# Fitting a Helical Minibinder to RuvX

A protein surface that mixes hydrophobic side chains, charged groups and exposed backbone poses a chemical problem: a binder must cover the nonpolar parts without burying polar groups that then lack partners. The surface here belongs to the Holliday junction resolvase RuvX from Chlamydiifrater, and the binder is a three-helix protein of 70 residues.

Target sequence: MDESQRSFLCLDYGKKRVGVAVAMPPLYVVLPLGNIETKRSMEDTAKEVLSLVEARNITCVVIGNPLHLKGGDSLGSNEVALFRDVLEKVLGFSPILWDERLSSAEADRMLREKEMNRKQRAKQVDSVAASLILSSFLASNGYSVY

Starting binder: SIARRIVRQILEENPNDMDLEILEIAIRFQIYRIERKEFKSEEEREKAREAKEMLEELLEEVREEKRRRQ

Predicted starting complex, target first:
């Protein structure tokens, strides 16, 4: 019985954008996949996520849980929990909330260490933040992470 | 290859040029981290080598897609 073939999608749910990252078998390399636009309704946003889940055969969804200080476009933990509940109904399985301490600051530092200019960094930090959240989750759950 | 499958899945949504830039930078950063990481065992080192090889293949596929768009 082989129950280790899980695929992961991670969301950094924000007011304007949802940062997206994935990790899939066999090596579980974490890849940022950009952003989707946060819709006016949580149901519409959840339907966009469902499309990603189906297209990529995702079996586990992780959502960053903002229990800490986070930059300007962040939502409170109550809004994230409400979105988790809406998404659960749309998906038919429960997303996992995961602590996202300092992910945006670390993402910005990572982008500064490369050739990317300040304007590119500001626009892209959300999906890199999602990848850091997913890396933290996988490491805590026994996966090799880089 | 696995790298081509992953890139094709990403491209199904027809990502804009900025999303391709981010993907390239993220891949380069992960390669950088692997090159600087201290591994505790040969097993971890071998897994990291396999991951780096896959990342290098992904990077080339992303760069090829960027060239196709120009």
């Amino acid at each position: 019985m082989d129950e280790s073939q899980r695929s992961f999608l991670c969301l950094d749910y924000g007011k304007k954008r949802v940062g997206v990252a994935v990790a899939m078998p066999p090596l579980y390399v974490v890849l940022p996949l950009g952003n989707i636009e946060t819709k006016r309704s949580m149901e519409d946003t959840a339907k966009e996520v469902l499309s990603l889940v189906e297209a990529r055969n995702i079996t586990c969804v992780v959502i960053g849980n903002p229990l800490h200080l986070k930059g300007g476009d962040s939502l409170g933990s109550n809004e994230v929990a409400l979105f988790r509940d809406v998404l659960e109904k749309v998906l038919g399985f429960s997303p996992i909330l995961w602590d996202e301490r300092l992910s945006s600051a670390e993402a910005d530092r990572m982008l500064r260490e490369k050739e990317m200019n300040r304007k590119q960094r500001a626009k892209q930090v959300d999906s890199v933040a999602a990848s850091l959240i997913l890396s933290s989750f996988l490491a805590s759950n026994g996966y090799s992470v880089y | 290859s696995i790298a081509r499958r992953i890139v094709r899945q990403i491209l199904e949504e027809n990502p804009n040029d900025m999303d391709l830039e981010i993907l390239e930078i993220a891949i380069r950063f992960q390669i950088y981290r692997i090159e600087r990481k201290e591994f505790k065992s040969e097993e971890e080192r071998e897994k990291a080598r396999e991951a780096k090889e896959m990342l290098e293949e992904l990077l080339e596929e992303v760069r090829e897609e960027k060239r196709r768009r120009q």

All structures and binding effects described here are computed by a model, not measured. Each round makes two mutations in the binder and compares the result with the parent sequence, the best design so far. At the outset, the model cannot place the binder on the target with confidence.

## Positions along the three helices

Round 1 makes A51D and L55E, and this variant is predicted to be a weaker binder than the parent sequence. Both mutations put acids in place of nonpolar residues in helix 3. Neither design has a reliable pose, so contacts cannot explain the loss.

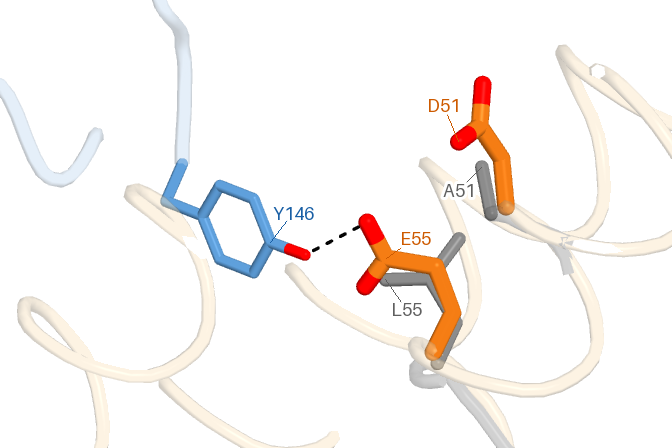
L55E and A51D near target Tyr146, with the old binder laid onto the new pose; in close-ups, old side chains are gray, new ones orange and target residues blue. The close-ups each come from a single predicted structure, whose polar contacts are dashed; only those that persist from model to model count as bonds in the text.

In round 2, the I6L and K47R variant is modelled to bind about as favorably as the parent sequence. These conservative exchanges keep a hydrophobe in helix 1 and a positive charge in helix 3. The placement remains uncertain.

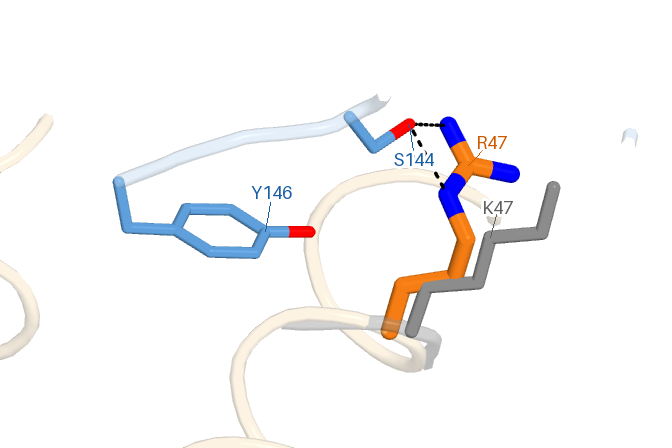
K47R with target Ser144 and Tyr146.

Introducing E44M and A51Y in round 3 decreases predicted affinity. Helix 3 loses a charge and gains an aromatic ring, but without a trustworthy pose the cause is unclear.

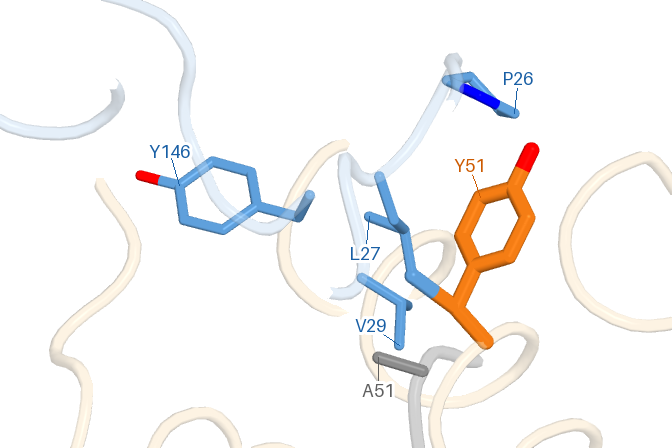
A51Y with target Pro26, Leu27, Val29 and Tyr146.

Round 4, A26F with E50T, amounts to a neutral change in the prediction. A ring on helix 2 and a smaller, uncharged residue on helix 3 do not settle the binder into a defined position.

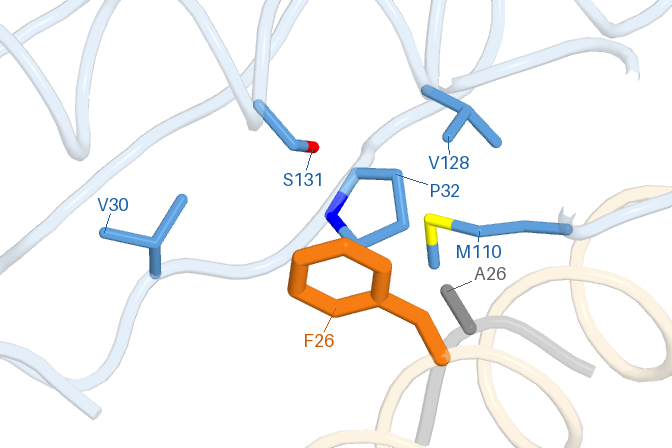
A26F with target Val30, Pro32, Met110, Val128 and Ser131.

Here is what R28E and E44Q do in round 5: they keep computed affinity about the same. A charge is reversed on helix 2 and another removed from helix 3, still with no dependable contacts.

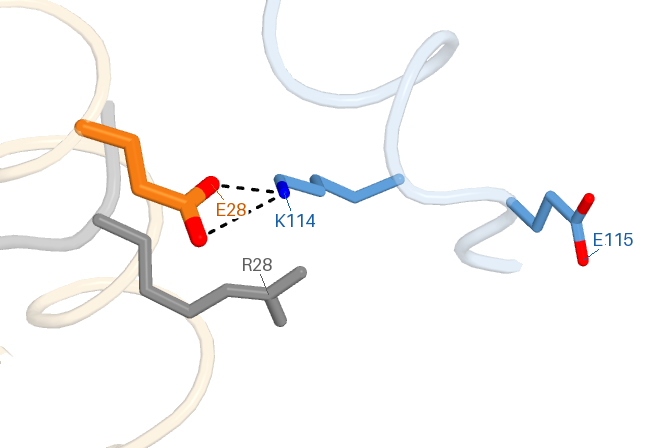
R28E with target Lys114 and Glu115.

In round 6, Q9M and I22N are expected to leave the binder holding the target about as tightly. Helix 1 becomes more hydrophobic and helix 2 more polar, and the pose stays unresolved. The starting design is therefore still the parent sequence.

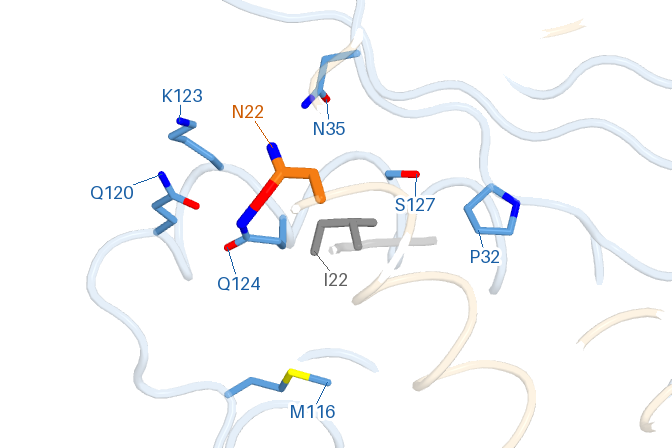
I22N with target Pro32, Met116, Gln120 and Gln124.

The round 7 variant, I10T with D19L, is a far stronger predicted binder than the parent sequence. A defined pose now emerges. Binder Thr10, in helix 1, rests against target Leu33 and hydrogen-bonds to target Arg56, while binder Leu19, in helix 2, also meets Leu33.

Threonine offers both a methyl group and a hydroxyl, suiting a place where nonpolar and charged neighbors meet. Leucine probably covers the target's Leu33 more comfortably than a charged aspartate could. Their separate contributions are unknown, and both are carried into the new parent sequence.

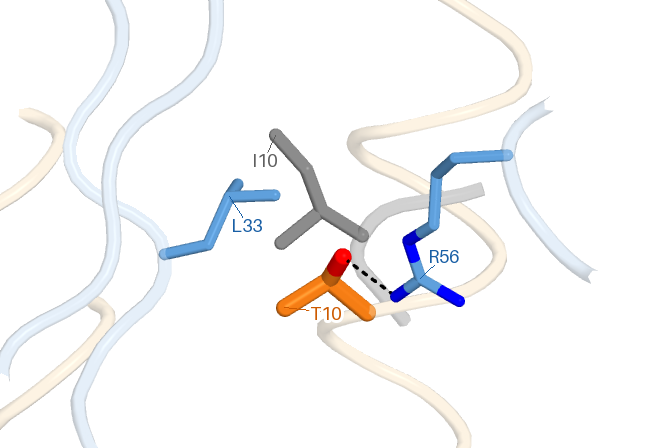
I10T with target Leu33 and Arg56.

## The binder loop and its flanking helices

In round 8, the F39W and E50G variant binds far less favorably in the model. Binder loop residue 39 touches target Tyr146 with either ring, but Gly50 in helix 3 nearly loses the contact that glutamate made with target Leu27. Binder Ile2 and Ile6 also lose their packing, despite new contacts elsewhere. Glycine may both remove useful surface and loosen the helix.

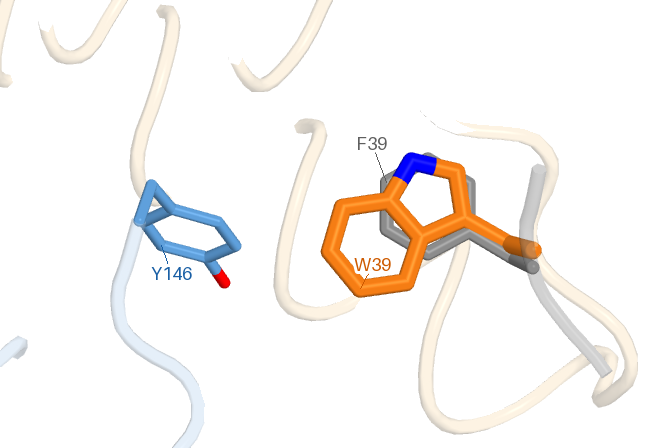
F39W beside target Tyr146, with the old binder laid onto the new pose.

Introducing K37E and E50V in round 9 lowers predicted affinity. Binder Lys37 in the loop only grazed target Val145, and glutamate there finds no steady partner. Val50 still reaches target Leu27, but binder Arg33 loses a salt bridge to target Glu106. The added negative charge in the loop may disturb this neighborhood, although the valine could also contribute.

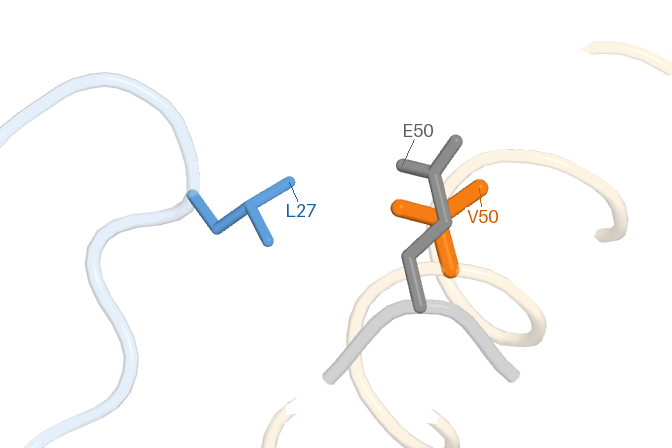
E50V with target Leu27.

Round 10, V7A with Q30N, is a large predicted setback. Binder Val7 in helix 1 lightly touched target Leu31, and binder Gln30 in helix 2 hydrogen-bonded to the backbone of target Val30. With both side chains shortened, the model no longer finds a reliable pose. Lost reach or poorer packing within the binder could be responsible.

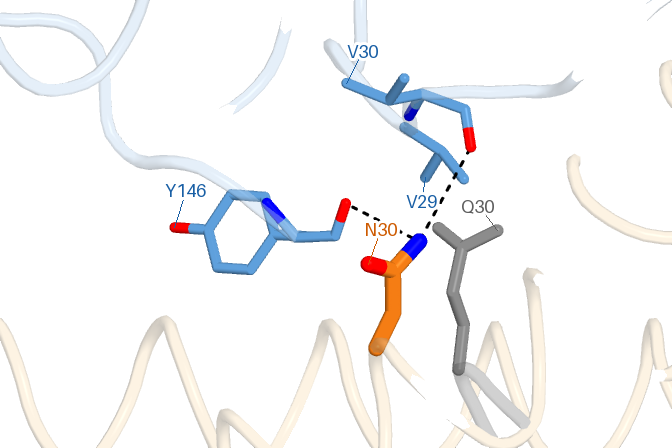
Q30N with target Val29, Val30 and Tyr146.

In round 11, I25W and A26W raise computed affinity. On binder helix 2, Ile25 only brushed target Met116, whereas Trp25 lies against target Met110, Leu111, Lys114 and Val128. Binder Ala26 touched target Pro32; Trp26 extends that contact to Leu31, Val128, Ser131 and Leu132 and hydrogen-bonds to the target's Val30 backbone.

The indole rings appear to fill a largely hydrophobic space between the target's strand and helices. Binder Gln30 gives up its own bond to Val30, and binder Ile6 and Ile22 lose some packing, while binder Lys37 gains a bond to the backbone of target Val145. Both tryptophans join the parent sequence.

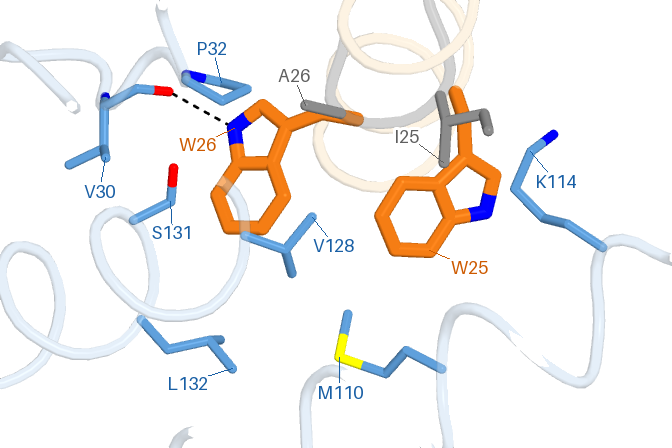
A26W and I25W with target Val30, Pro32, Met110, Lys114, Val128, Ser131 and Leu132.

In round 12, A48K and E50F are expected to leave the binder holding far less tightly. In helix 3, Ala48 sat against target Tyr146, which lysine scarcely touches, while Phe50 keeps the contact with target Leu27. Binder Arg33 loses its hydrogen bond to the Tyr146 backbone. A long, charged side chain may fit poorly where a methyl group sufficed.

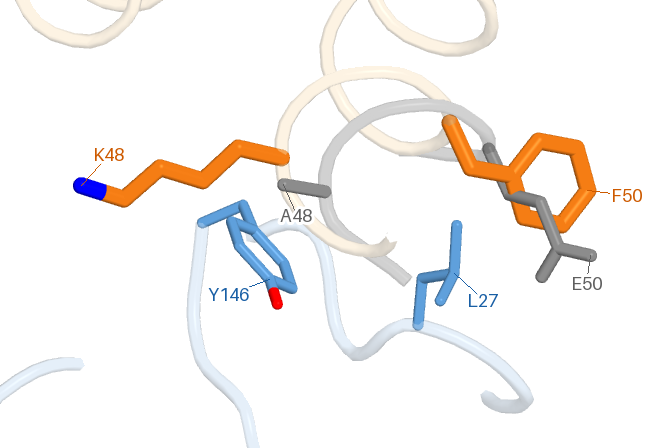
E50F and A48K with target Leu27 and Tyr146.

The round 13 variant, R33I with K37I, is a much weaker predicted binder than the parent sequence. Binder Arg33 in helix 2 both packed against target Tyr146 and bonded to its backbone, and binder Lys37 bonded to the backbone of target Val145. Isoleucine side chains cannot donate hydrogen bonds, which may explain why the pose becomes uncertain.

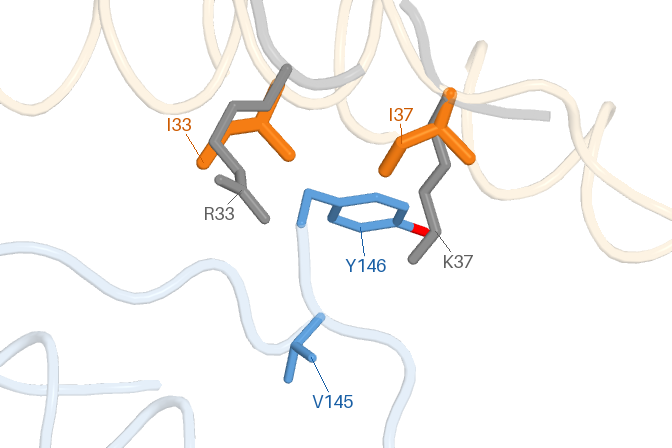
K37I and R33I with target Val145 and Tyr146, the variant laid onto the earlier design's pose.

## The center and rim of the interface

In round 14, the I2R and K47R variant is modelled to bind about as favorably as the parent sequence. Binder Arg2, in helix 1, keeps isoleucine's contact with target Met24 and adds hydrogen bonds to target Ser7 and the backbone of Arg56 and Asn57. Binder position 47 only skims the target with either side chain. The new bonds may simply replace bonds to water, and the parent sequence is retained.

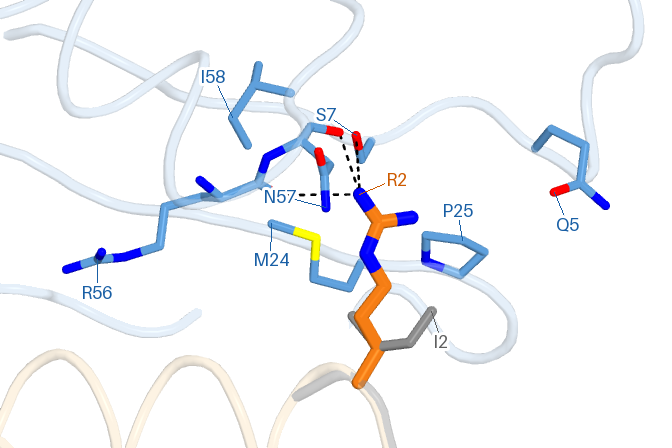
I2R with target Ser7, Met24, Arg56 and Asn57.

Introducing A3M and L19W in round 15 leaves predicted affinity essentially unchanged. Binder Ala3 in helix 1 grazed target Leu31, whereas methionine packs against it and against Val22, Ala23 and Met24. Binder Trp19 retains leucine's contact with target Leu33, adds Gly34 and bonds to the Pro32 backbone. Binder Leu23 gains contact with target Leu31 as binder Leu58 loses it. The contacts do not explain why this extra coverage brings no gain, and neither mutation is kept.

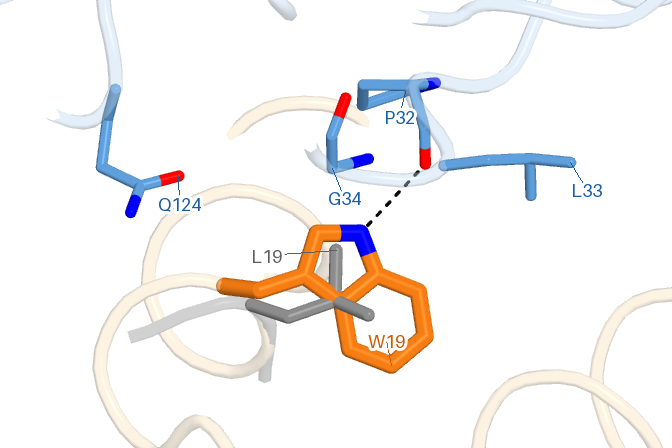
L19W with target Pro32, Leu33, Gly34 and Gln124.

Round 16, E13G with M18E, is a large setback in the prediction. Glycine in helix 1 removes binder Glu13's salt bridge to target Arg56. In helix 2, Glu18 pairs with target Lys123 but gives up methionine's packing against target Met116, Gln120 and Gln124. Binder Ile6 also leaves Arg56, and binder Arg33 loses its backbone bond. The new ion pair apparently cannot repay these losses.

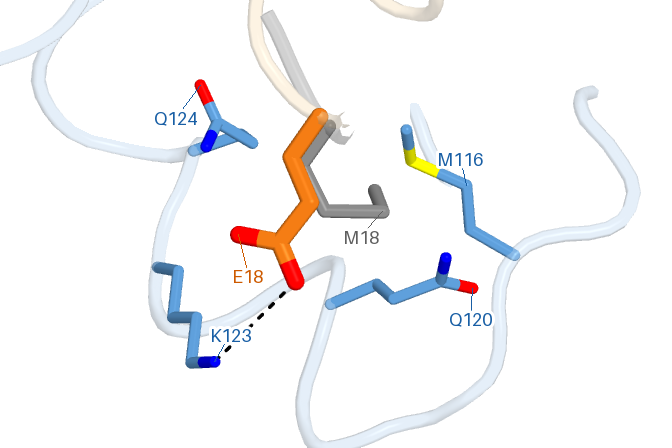
M18E with target Met116, Gln120, Lys123 and Gln124.

In round 17, L19S and R33F sharply lower computed affinity. Binder Ser19 no longer covers target Leu33 and only brushes target Gln124. Binder Phe33 keeps neither of arginine's interactions with target Tyr146, and binder Ile2, Ile6 and Trp26 each lose some packing. Either mutation could account for the decline, since each removes a contact from helix 2.

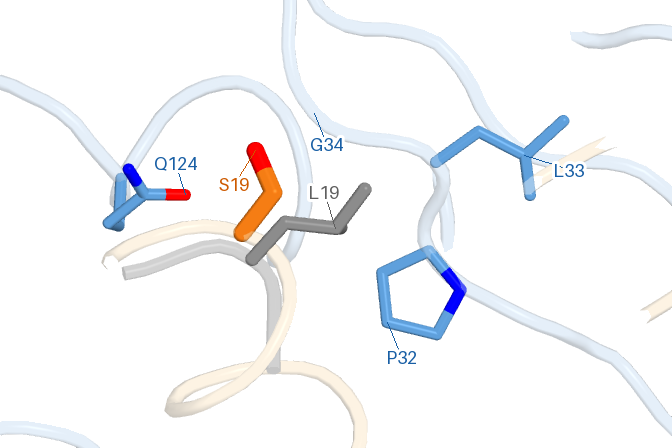
L19S with target Pro32, Leu33, Gly34 and Gln124.

In round 18, V7I and W26Y are expected to leave the binder holding much less tightly. Binder Ile7 meets target Leu31 more fully than valine did. Binder Tyr26, however, keeps only target Pro32 and Ser131, losing tryptophan's wider packing and its bond to Val30. Binder Trp25 also loses target Val128, and binder Arg33 and Lys37 lose their backbone bonds. Tyrosine plausibly lacks the breadth and donor geometry of the indole, though Ile7 may share responsibility.

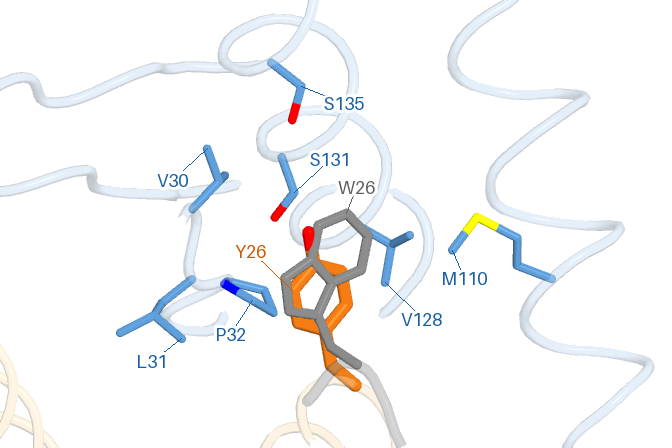
W26Y with target Val30, Leu31, Pro32, Val128 and Ser131.

The round 19 variant, A48K with M54Y, is a far weaker predicted binder than the parent sequence. In helix 3, Tyr54 touches target Leu27 and Val29 as methionine did, while Lys48 again makes little contact with target Tyr146. Binder Arg33 loses its backbone bond, and binder Ile2 and Ile6 lose packing. The resemblance to round 12 points toward A48K, although it is never tested alone.

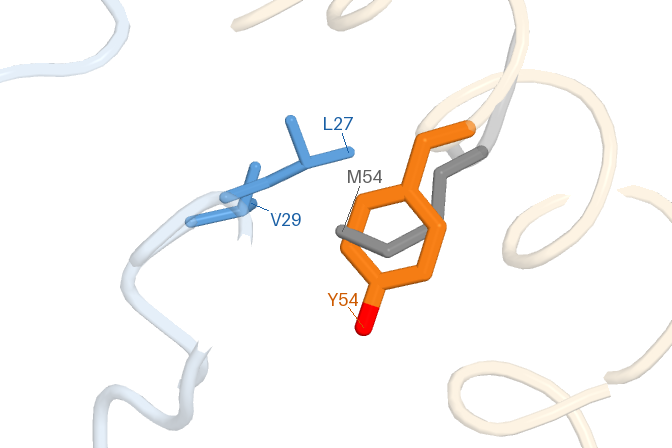
M54Y with target Leu27 and Val29.

## What the target asks of a binder

The best design is the one from round 11, carrying I10T, D19L, I25W and A26W. It has a confidently modelled interface and is predicted to bind far better than the starting design.

Final binder: SIARRIVRQTLEENPNDMLLEILEWWIRFQIYRIERKEFKSEEEREKAREAKEMLEELLEEVREEKRRRQ

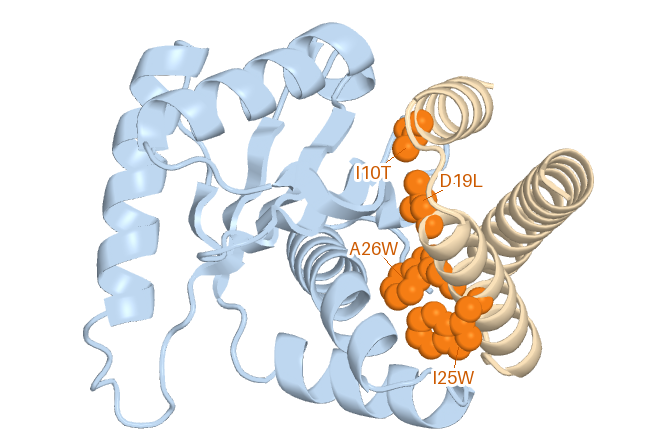
The final complex, with the target pale blue, the binder pale orange and side chains that differ from the start as orange spheres.

The predictions favor a hydrophobic center on binder helix 2. Tryptophans at positions 25 and 26 cover the target surface around Pro32, Met110 and Val128, with Trp26 also bonding to the Val30 backbone. Binder Met18, Ile22, Leu23 and Phe29 extend this packing. Position 19 suits a sizable nonpolar residue over target Leu33, and helix 3 supplies Met54, Leu55 and Leu58 against target Leu27, Val29 and Leu31.

Around that center, the predictions favor specific polar partners: binder Thr10 and Glu13 for target Arg56, and the long donors Arg33 and Lys37 for the target backbone at Tyr146 and Val145. Small alanines at binder positions 48 and 51 lie against target Tyr146, alongside binder Ile34 and Phe39.

With the caution that every mutation was tested in a pair, the predictions argue against glycine at helical contact positions, lysine at 48, a smaller ring at 26, and hydrophobic replacements for the donors at 33 and 37. Additional contacts around positions 2, 3 and 19 are tolerated but bring no predicted advantage.